Redesigning a three-helix minibinder against a glutaredoxin family protein, round by round

The target is a glutaredoxin family protein from Acidobacteriota, possibly one domain of a longer chain. Glutaredoxins are small proteins that typically carry out thiol-disulfide chemistry.

Target sequence: MLHLTLYSRPGCHLCDDMKAAVTEVAETVPLQVQEIDISTDADLERRYGLEIPVLLVEGKKAAKYRVSVEDLRRILIGRT

The binder is a 65-residue minibinder made of three helices.

Starting binder sequence: GNRNYQLIEQLREAYMKADEYLDQDGGKEEAKQYYEKFKSILSQMSAADAALYADKLEELKAELQ

In silico complex, binder last:
């Protein structure tokens, strides 16, 4: 089971797109996803607010802005 | 009172485009245009909200030197 963190903000179209890609990959890869709304924390806004969506895989940054379903599968399958 | 998320989304988009053009050969001209847009949007925000992005502003400025 891989642990993913998705930093996002409400009303962010790229965040919706990345969440959809994660959801599709989750159909075939066991994932636990924690979505964090950065608007609730000024420190998170400072760190991630201009680069969202930001995706961490096991605590390490794996993507920002965009990721295709194919690239996401490649990233996750490389993590055994 | 509430943070202006329409301005924040515009700010993020300008930052992203500047960042992406800086990764391209010959992209500095376009990146500079989006940097100017970033500054313009930032000037429309409250001082408290703008302060959240001060480090990102300085990073873009340095990249465009």
């Amino acid at each position: 089971m891989l642990h993913l963190t998705l930093y996002s903000r409400p009303g962010c179209h790229l965040c919706d797109d990345m969440k959809a890609a994660v959801t599709e990959v989750a159909e075939t890869v066991p994932l636990q996803v924690q979505e964090i709304d950065i608007s609730t924390d000024a420190d998170l806004e400072r760190r991630y607010g201009l680069e969202i969506p930001v995706l961490l895989v096991e605590g390490k940054k794996a993507a920002k802005y965009r990721v295709s379903v194919e690239d996401l599968r490649r990233i996750l399958i490389g993590r055994t | 009172g509430n943070r202006n998320y329409q301005l924040i989304e515009q700010l993020r988009e300008a930052y992203m485009k500047a960042d992406e053009y800086l990764d391209q050969d010959g992209g500095k001209e376009e990146a500079k245009q989006y940097y100017e847009k970033f500054k313009s949007i930032l000037s429309q925000m409250s001082a408290a909200d703008a302060a959240l992005y001060a480090d990102k502003l300085e990073e873009l400025k340095a990249e465009l030197q």

All structures and outcomes here are computed: each replacement is judged from its modelled interface, and nothing has been measured at the bench.

In the starting model, helix 1 of the binder supplies most of the contacts. Near its beginning, Y5 rests against target R9. Further along, L11, R12 and Y15 gather around target L50, with R12 also reaching I52. M16 touches L14, Y65 and R66 of the target. Toward the end of the helix, D19 forms a salt bridge with K64 and a hydrogen bond with Y65, but it also sits close to the acidic E51, while E20 pairs with R66. Helix 2 contributes F38, again on L50. Helix 3 contributes Y53, which hydrogen-bonds to E45 and touches L50, and K56, which also lies on L50. So the target offers a greasy centre at L50, surrounded by charged residues and exposed backbone. Each round below changes the best design so far, which I call the parent.

Round 1 is I8K + K56R. I8, on helix 1, has only a slight brush with target R9. K56, on helix 3, lies against L50. The pair is predicted to improve binding, so it becomes the new parent. In the model, K8 lies along R9 and forms a salt bridge with E45. R56 keeps L50, adds a salt bridge with E51, and its side chain hydrogen-bonds to the backbone of R47. Y5 also gains a hydrogen bond to S39. The likely reason is that both new side chains place positive charge near target acids, though the round can't say which of the two matters more.

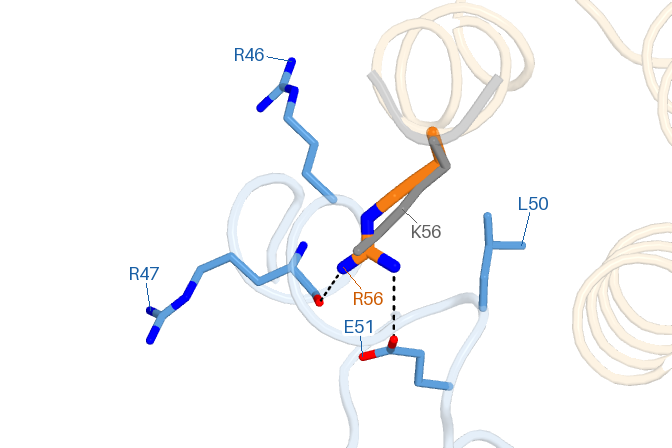
Close-up of K56R, with the old side chain in gray, the new one in orange and target residues R46, R47, L50 and E51 in blue. Each close-up shows one of several predicted models, with close polar atoms joined by dashes; the text goes by what most predictions agree on, which may be fewer bonds.

Round 2 is R12S + R56Y. In the parent, R12 covers L14, L50 and I52 of the target, and R56 has the contacts it has just gained. Predicted affinity falls a long way, and the parent stays. S12 still touches L50 and hydrogen-bonds to the backbone of G49, but L14 and I52 are left without it. Y56 reaches the backbone of R46, R47 and Y48 and keeps L50, yet its salt bridge with E51 is gone. Serine is probably too short to cover what arginine covered. Tyrosine also can't replace arginine's charge, and the two effects aren't separated here.

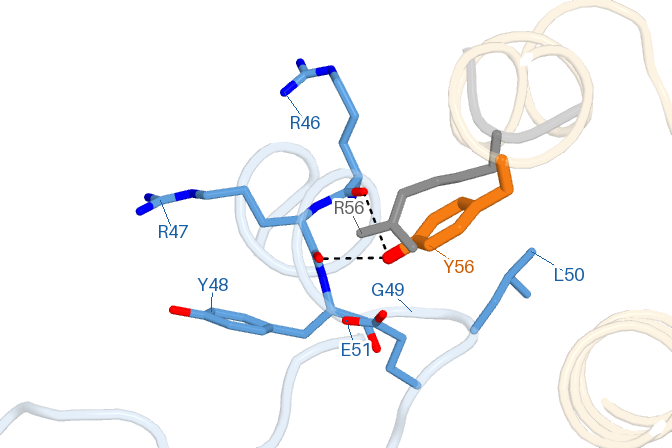
Close-up of R56Y near target residues R46, R47, Y48, G49, L50 and E51.

Round 3 is E9F + L52F. E9, on helix 1, makes only loose contact with R9, G11, C12 and H13 of the target. L52, on helix 3, sits against A42. This double replacement is predicted to bind much worse, so the parent is unchanged. F9 finds no lasting partner on the target, while F52 leaves A42 for E45 and R46. Y5 loses both R9 and S39. A plausible reading is that bulky phenylalanine suits neither spot, with the binder shifting to make room.

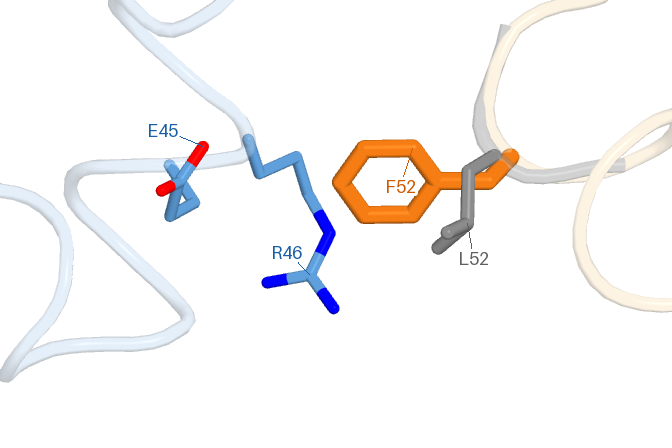
Close-up of L52F, with the old binder laid onto the new pose, near target residues E45 and R46.

Round 4 is E9N + D19N. E9 is still the loosely placed acid beside R9, G11, C12 and H13. D19 has its salt bridge with K64 and hydrogen bond with Y65, along with its uneasy closeness to E51. Predicted affinity rises, and this design becomes the parent. N9 now hydrogen-bonds to R9 and to the backbone of P10 and G11, and it touches C12. N19 makes no steady contact at all. The salt bridges from K8 to E45 and from R56 to E51 drop out, though R56 now bonds to the backbone of both R46 and R47. Asparagine's small polar side chain probably suits the exposed backbone at position 9. Whether removing the charge at 19 helps as well is unresolved.

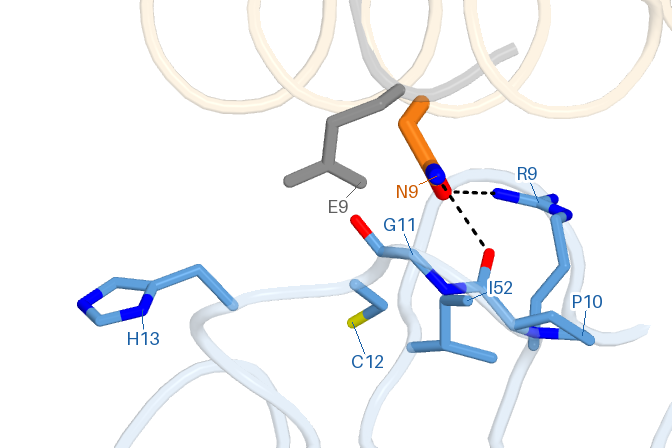
Close-up of E9N near target residues R9, P10, G11, C12, H13 and I52.

Round 5 is Y15S + Y53I. Both tyrosines touch L50, Y15 from helix 1 and Y53 from helix 3, and Y53 also hydrogen-bonds to E45. The pair is predicted to impair binding severely, and the parent carries on. The model no longer places the binder with any confidence, so there are no new contacts worth reading. The likely cause is that two aromatic rings leave the L50 area at once, but the round can't divide the loss between them.

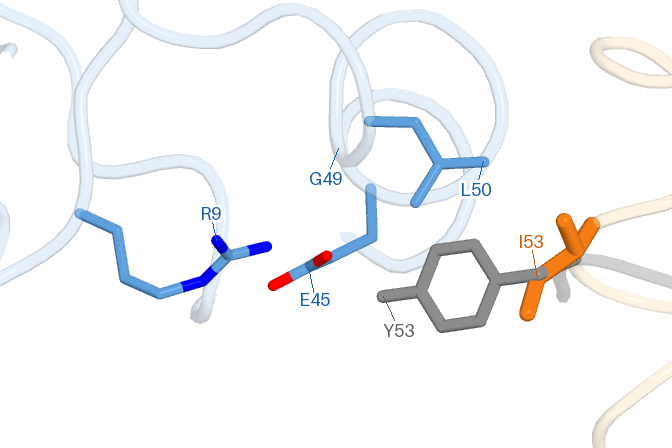
Close-up of Y53I near target residues R9, E45, G49 and L50.

Round 6 is R12Q + R56K. In the current parent, R12 lies against L14, L50 and Y65, and its side chain hydrogen-bonds to the backbone of I52. R56 holds the backbone of R46 and R47 and covers L50. The new version is predicted to bind worse, so it is dropped. Q12 keeps L50, Y65 and the bond at I52, but loses L14. K56 keeps L50 and loses both backbone bonds. Both new side chains have fewer hydrogen-bonding groups than arginine, which probably explains part of the drop.

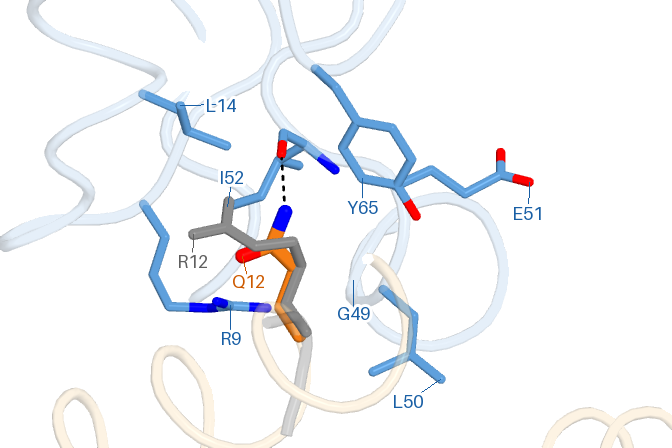
Close-up of R12Q near target residues R9, L14, G49, L50, E51, I52 and Y65.

Round 7 is Y15L + R56Q. Y15 lies on L50, and R56 spans L50 and the backbone of R46 and R47. Predicted affinity is much lower, and the parent remains in place. L15 still touches L50, so that contact isn't lost outright, while Q56 keeps only the bond to the backbone of R47. Elsewhere, Y5 comes away from R9, P10 and S39. Leucine offers less surface than tyrosine and glutamine reaches less far than arginine, so a looser fit is a reasonable guess.

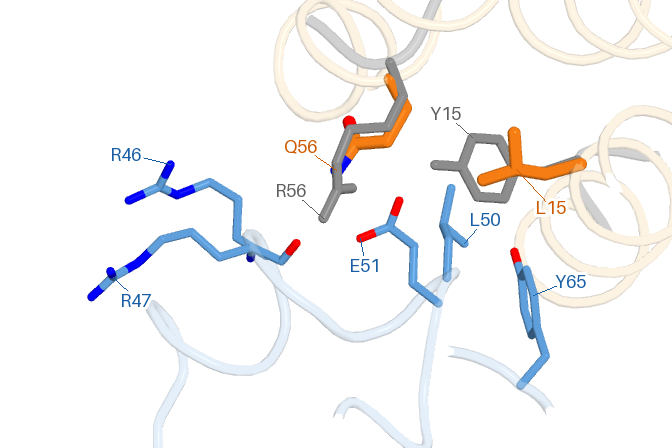
Close-up of R56Q and Y15L, with the old binder laid onto the new pose, near target residues R46, R47, L50, E51 and Y65.

Round 8 is M16Q + A54K. M16, on helix 1, nestles against L14 and Y65 of the target. A54, on helix 3, has no steady contact. Binding is predicted to be far weaker, and the parent keeps its place. Q16 holds on to Y65 but loses L14, and K54 touches nothing lasting. Salt bridges appear from K8 to E45 and from R56 to E51, yet they don't make up for the loss. The likeliest reason is that a polar side chain is a poor partner for greasy L14.

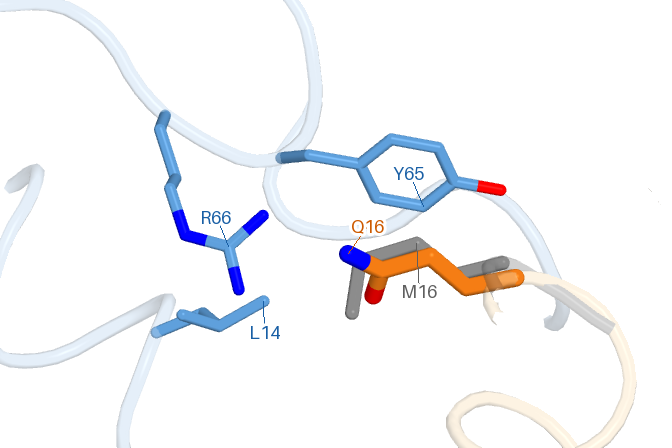
Close-up of M16Q near target residues L14, Y65 and R66.

Round 9 is N4S + Y5R. N4, near the start of helix 1, has no steady contact. Its neighbour Y5 touches R9, P10 and S39. Predicted affinity is essentially unchanged, so the parent is not replaced. S4 is as idle as N4 was. R5 keeps R9 and P10 but gives up S39, and R56 loses its bond to the backbone of R46. With most of the local contact preserved, this end of the helix seems tolerant, even with a positive charge placed beside target R9.

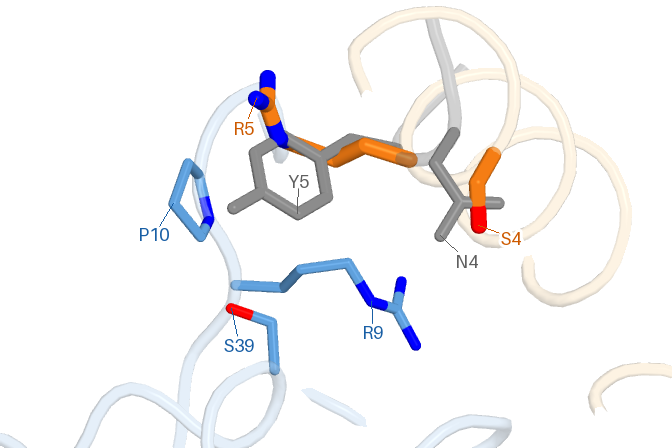
Close-up of Y5R and N4S near target residues R9, P10 and S39.

Round 10 is N9S + R56I. N9 hydrogen-bonds to R9 and to the backbone of P10 and G11, and also touches C12. R56 holds the backbone of R46 and R47 and lies on L50. Together these replacements are predicted to bind far worse, and the parent survives. The model gives no trustworthy placement, so new contacts can't be described. Serine is shorter than asparagine, and isoleucine has no polar group to offer the backbone, so lost hydrogen bonding is the probable theme.

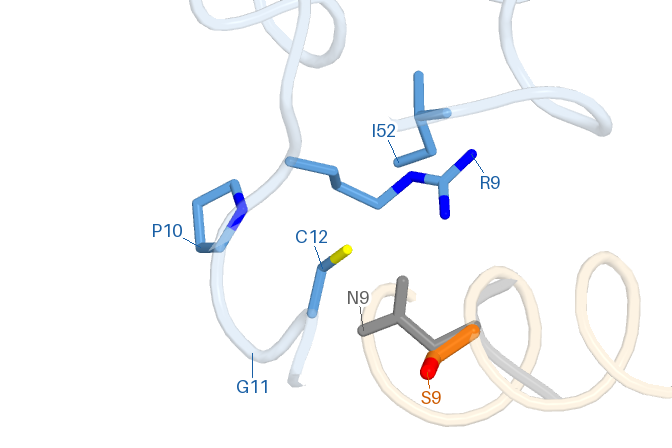
Close-up of N9S, laid onto the earlier design's pose, near target residues R9, P10, G11, C12 and I52.

Round 11 is R12I + R56K. R12 has its contacts with L14, L50 and Y65 and its bond to the backbone of I52, while R56 has its two backbone bonds and L50. This pair is predicted to impair binding, and the parent is kept. I12 touches L50, I52 and Y65 but makes no hydrogen bond and misses L14. K56 keeps L50 and one backbone bond, at R46. N9 also loses its bonds to R9 and P10, though K8 gains a salt bridge with E45. The greasy side chain at 12 probably can't supply the polar half of arginine's role.

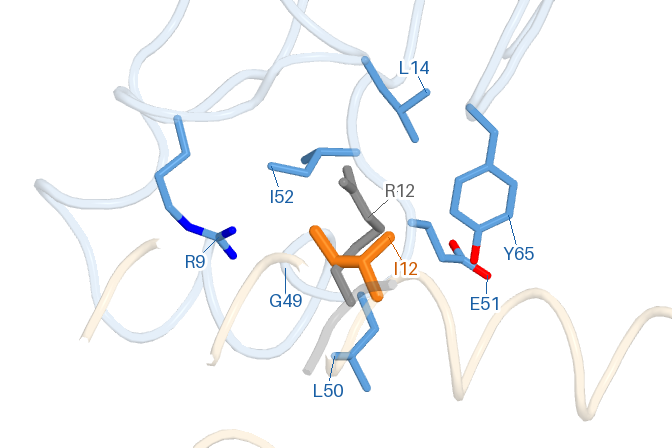
Close-up of R12I near target residues R9, L14, G49, L50, E51, I52 and Y65.

Round 12 is K8E + R12K. K8 lies against R9 and E45 of the target. R12 is the arginine over L14, L50 and Y65, bonded to the backbone of I52. Predicted affinity falls, and the parent holds. E8 stays on R9, where its own backbone forms a hydrogen bond, but it no longer touches E45. K12 keeps L50, Y65 and the bond at I52, and loses L14. An acid at 8 is probably less welcome near E45 than lysine was. Lysine at 12 keeps the charge but not the whole contact.

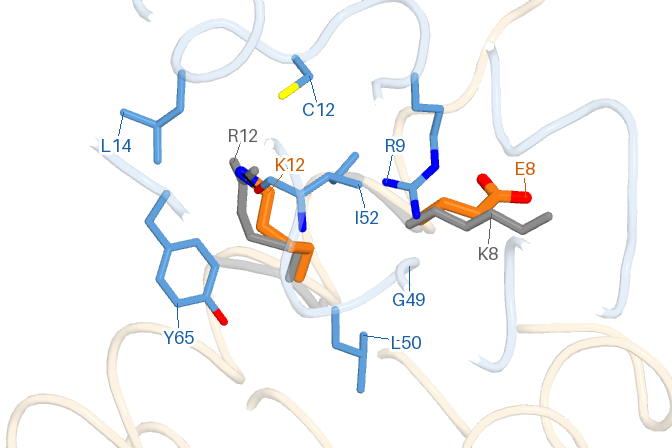
Close-up of R12K and K8E near target residues R9, C12, L14, G49, L50, I52 and Y65.

Round 13 is R12Y + Y53W. R12 has the same contacts as before, and Y53 hydrogen-bonds to E45 while resting on L50. The double replacement is predicted to bind worse, so the parent goes forward again. On paper the contacts look rich: Y12 touches C12, L14, L50, I52 and Y65, and W53 lies on E45 and L50 with a hydrogen bond to the backbone of E45. Y12 does lose the bond to the I52 backbone, and L52 slips off A42, but the contacts don't clearly explain the result.

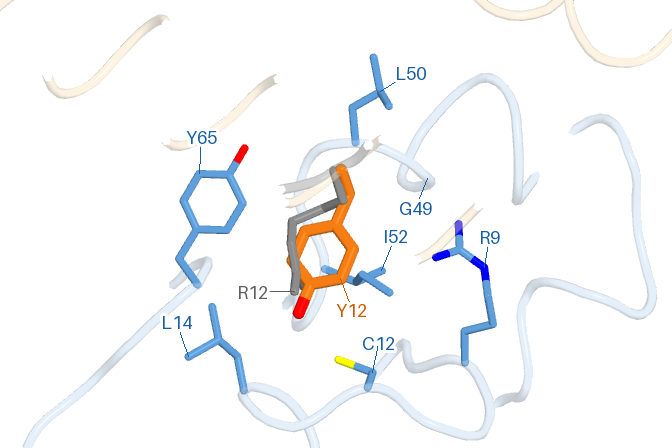
Close-up of R12Y near target residues R9, C12, L14, G49, L50, I52 and Y65.

Round 14 is L11Y + R56I. L11 sits on L50 from helix 1, and R56 approaches the same leucine from helix 3 while bonding to the backbone of R46 and R47. The modelled binding is much poorer, and the parent stands. Y11 and I56 both still touch L50, but the two backbone bonds from position 56 are gone. Y53 also trades its bond to the E45 side chain for one to the E45 backbone. Isoleucine can't form side-chain hydrogen bonds, which likely accounts for some of the loss. The share due to Y11 is unknown.

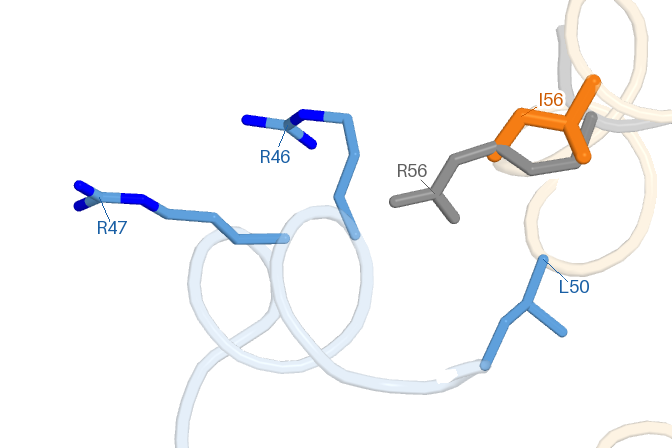
Close-up of R56I near target residues R46, R47 and L50.

Round 15 is F38P + L52K. F38 is helix 2's contribution to the L50 cluster, and L52 touches A42 and R46 from helix 3. Predicted affinity drops sharply, and the parent is retained. P38 has no steady contact with the target. K52 still meets both A42 and R46, and R56 swaps its bond to the R46 backbone for a salt bridge with E51. The natural suspect is proline, which fits poorly within a helix and takes away the aromatic ring, but L52K came along too.

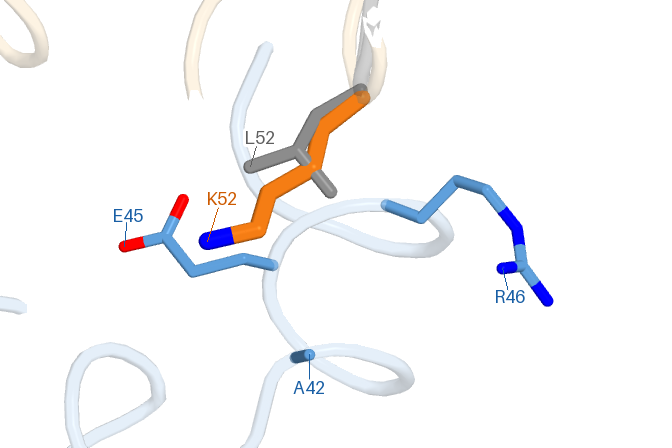
Close-up of L52K near target residues A42, E45 and R46.

Round 16 is L11M + F38W. Both old residues press on L50, L11 from helix 1 and F38 from helix 2. The new pair is predicted to impair binding, and the parent is not displaced. W38 keeps its place on L50, but M11 has only a faint contact there. K17 also ends up near R66, two positive charges side by side. Because both replacements aim at the same leucine, the larger tryptophan may be crowding the site, though this is tentative.

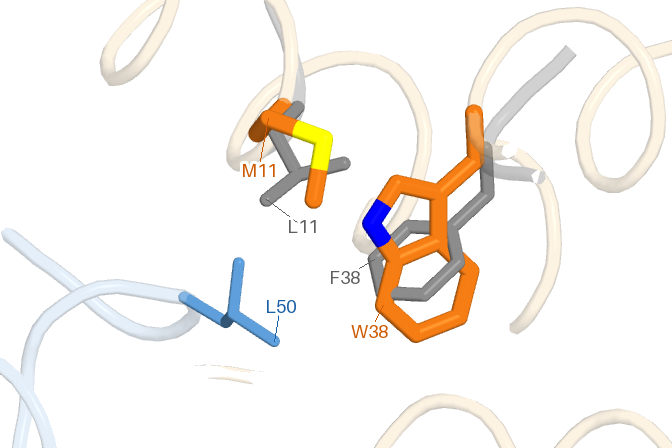
Close-up of F38W and L11M near target residue L50.

Round 17 is K8I + L11I. K8 lies along R9 and E45, and L11 sits on L50. This version is predicted to bind far worse, leaving the parent as it was. I8 has little hold on R9 and none on E45, and I11 only grazes L50. The disturbance spreads: Y5 loses S39, N9 loses its bonds to R9 and the P10 backbone, and R12 ends up near the like-charged R9. Isoleucine is shorter than lysine and uncharged, so it probably can't reach across to E45.

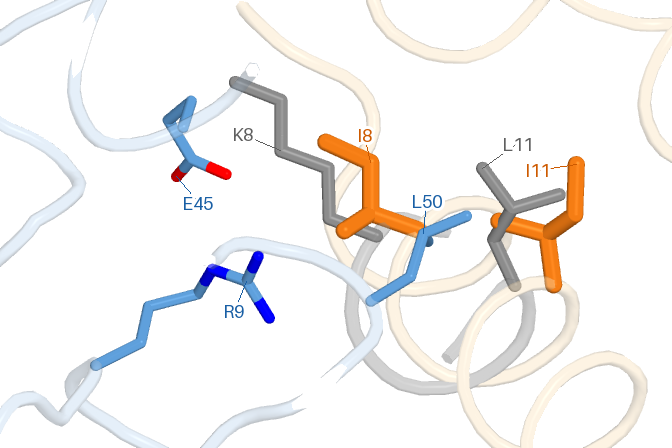
Close-up of K8I and L11I near target residues R9, E45 and L50.

Round 18 is K8M + L52N. K8 again touches R9 and E45, and L52 touches A42 and R46. Predicted affinity is lower, and the parent stays as it is. M8 keeps R9 but not E45, and N52 keeps R46 but not A42. Y53 loses its hydrogen bond to E45, and R56 loses its bond to the backbone of R47. Methionine has length but no charge, which may be why E45 is left alone, while asparagine is a weaker match than leucine for A42.

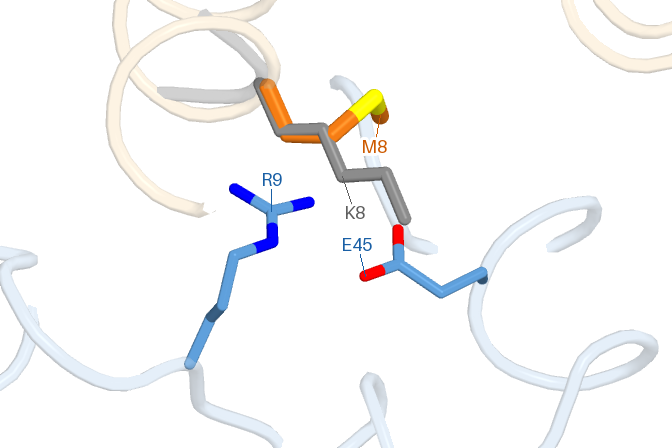
Close-up of K8M near target residues R9 and E45.

The best design overall is therefore the one from round 4, which carries I8K, K56R, E9N and D19N. Its binding is predicted to be far better than that of the starting design, and the model places its interface with confidence.

Final binder sequence: GNRNYQLKNQLREAYMKANEYLDQDGGKEEAKQYYEKFKSILSQMSAADAALYADRLEELKAELQ

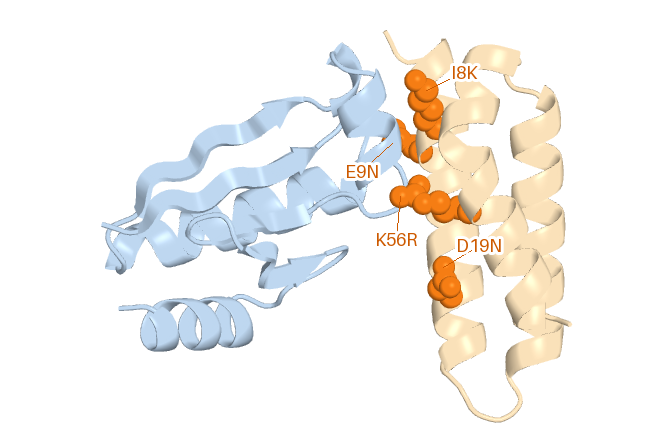
The whole final complex, with the target in pale blue, the binder in pale orange and the side chains that differ from the start shown as orange spheres.

What does this target want from a binder? The predictions favor a greasy, partly aromatic cluster around target L50, built from L11 and Y15 on helix 1, F38 on helix 2 and Y53 on helix 3. No replacement tried at these positions came out ahead, even when it still touched L50, so contact alone isn't enough. Every one was tested alongside another change, so the cost of each is uncertain. M16 belongs to the same greasy surface, and the one polar replacement there lost L14.

Around that centre, the predictions favor long side chains that can also form polar contacts. Arginine at 12 covers L14, L50 and Y65 while bonding to the backbone of I52, and serine, glutamine, isoleucine, lysine and tyrosine all appeared in designs that ranked lower. Arginine at 56 reaches the backbone of R46 and R47, and its lysine, glutamine, isoleucine and tyrosine versions fared no better, again always in company. At 8, a long, positively charged side chain suits the space between R9 and E45. Glutamate, isoleucine and methionine there all came in weaker pairs.

Position 9 appears to want a small polar residue that can bond to the backbone of P10 and G11. Asparagine does this in the best design, while phenylalanine and serine each came in a much weaker pair. Leucine at 52 is worth keeping against A42 and R46, although no round isolates it. Position 5 looks more forgiving, since arginine there, alongside N4S, was about level with tyrosine. At 19, asparagine is part of the best design, but its own contribution is unknown.

The things to avoid are proline in helix 2 at position 38, bulk at position 9, a polar side chain facing L14, and trading either key arginine for something shorter. It also pays not to rely on contact lists alone, because round 13 looked well connected and was still predicted to bind worse.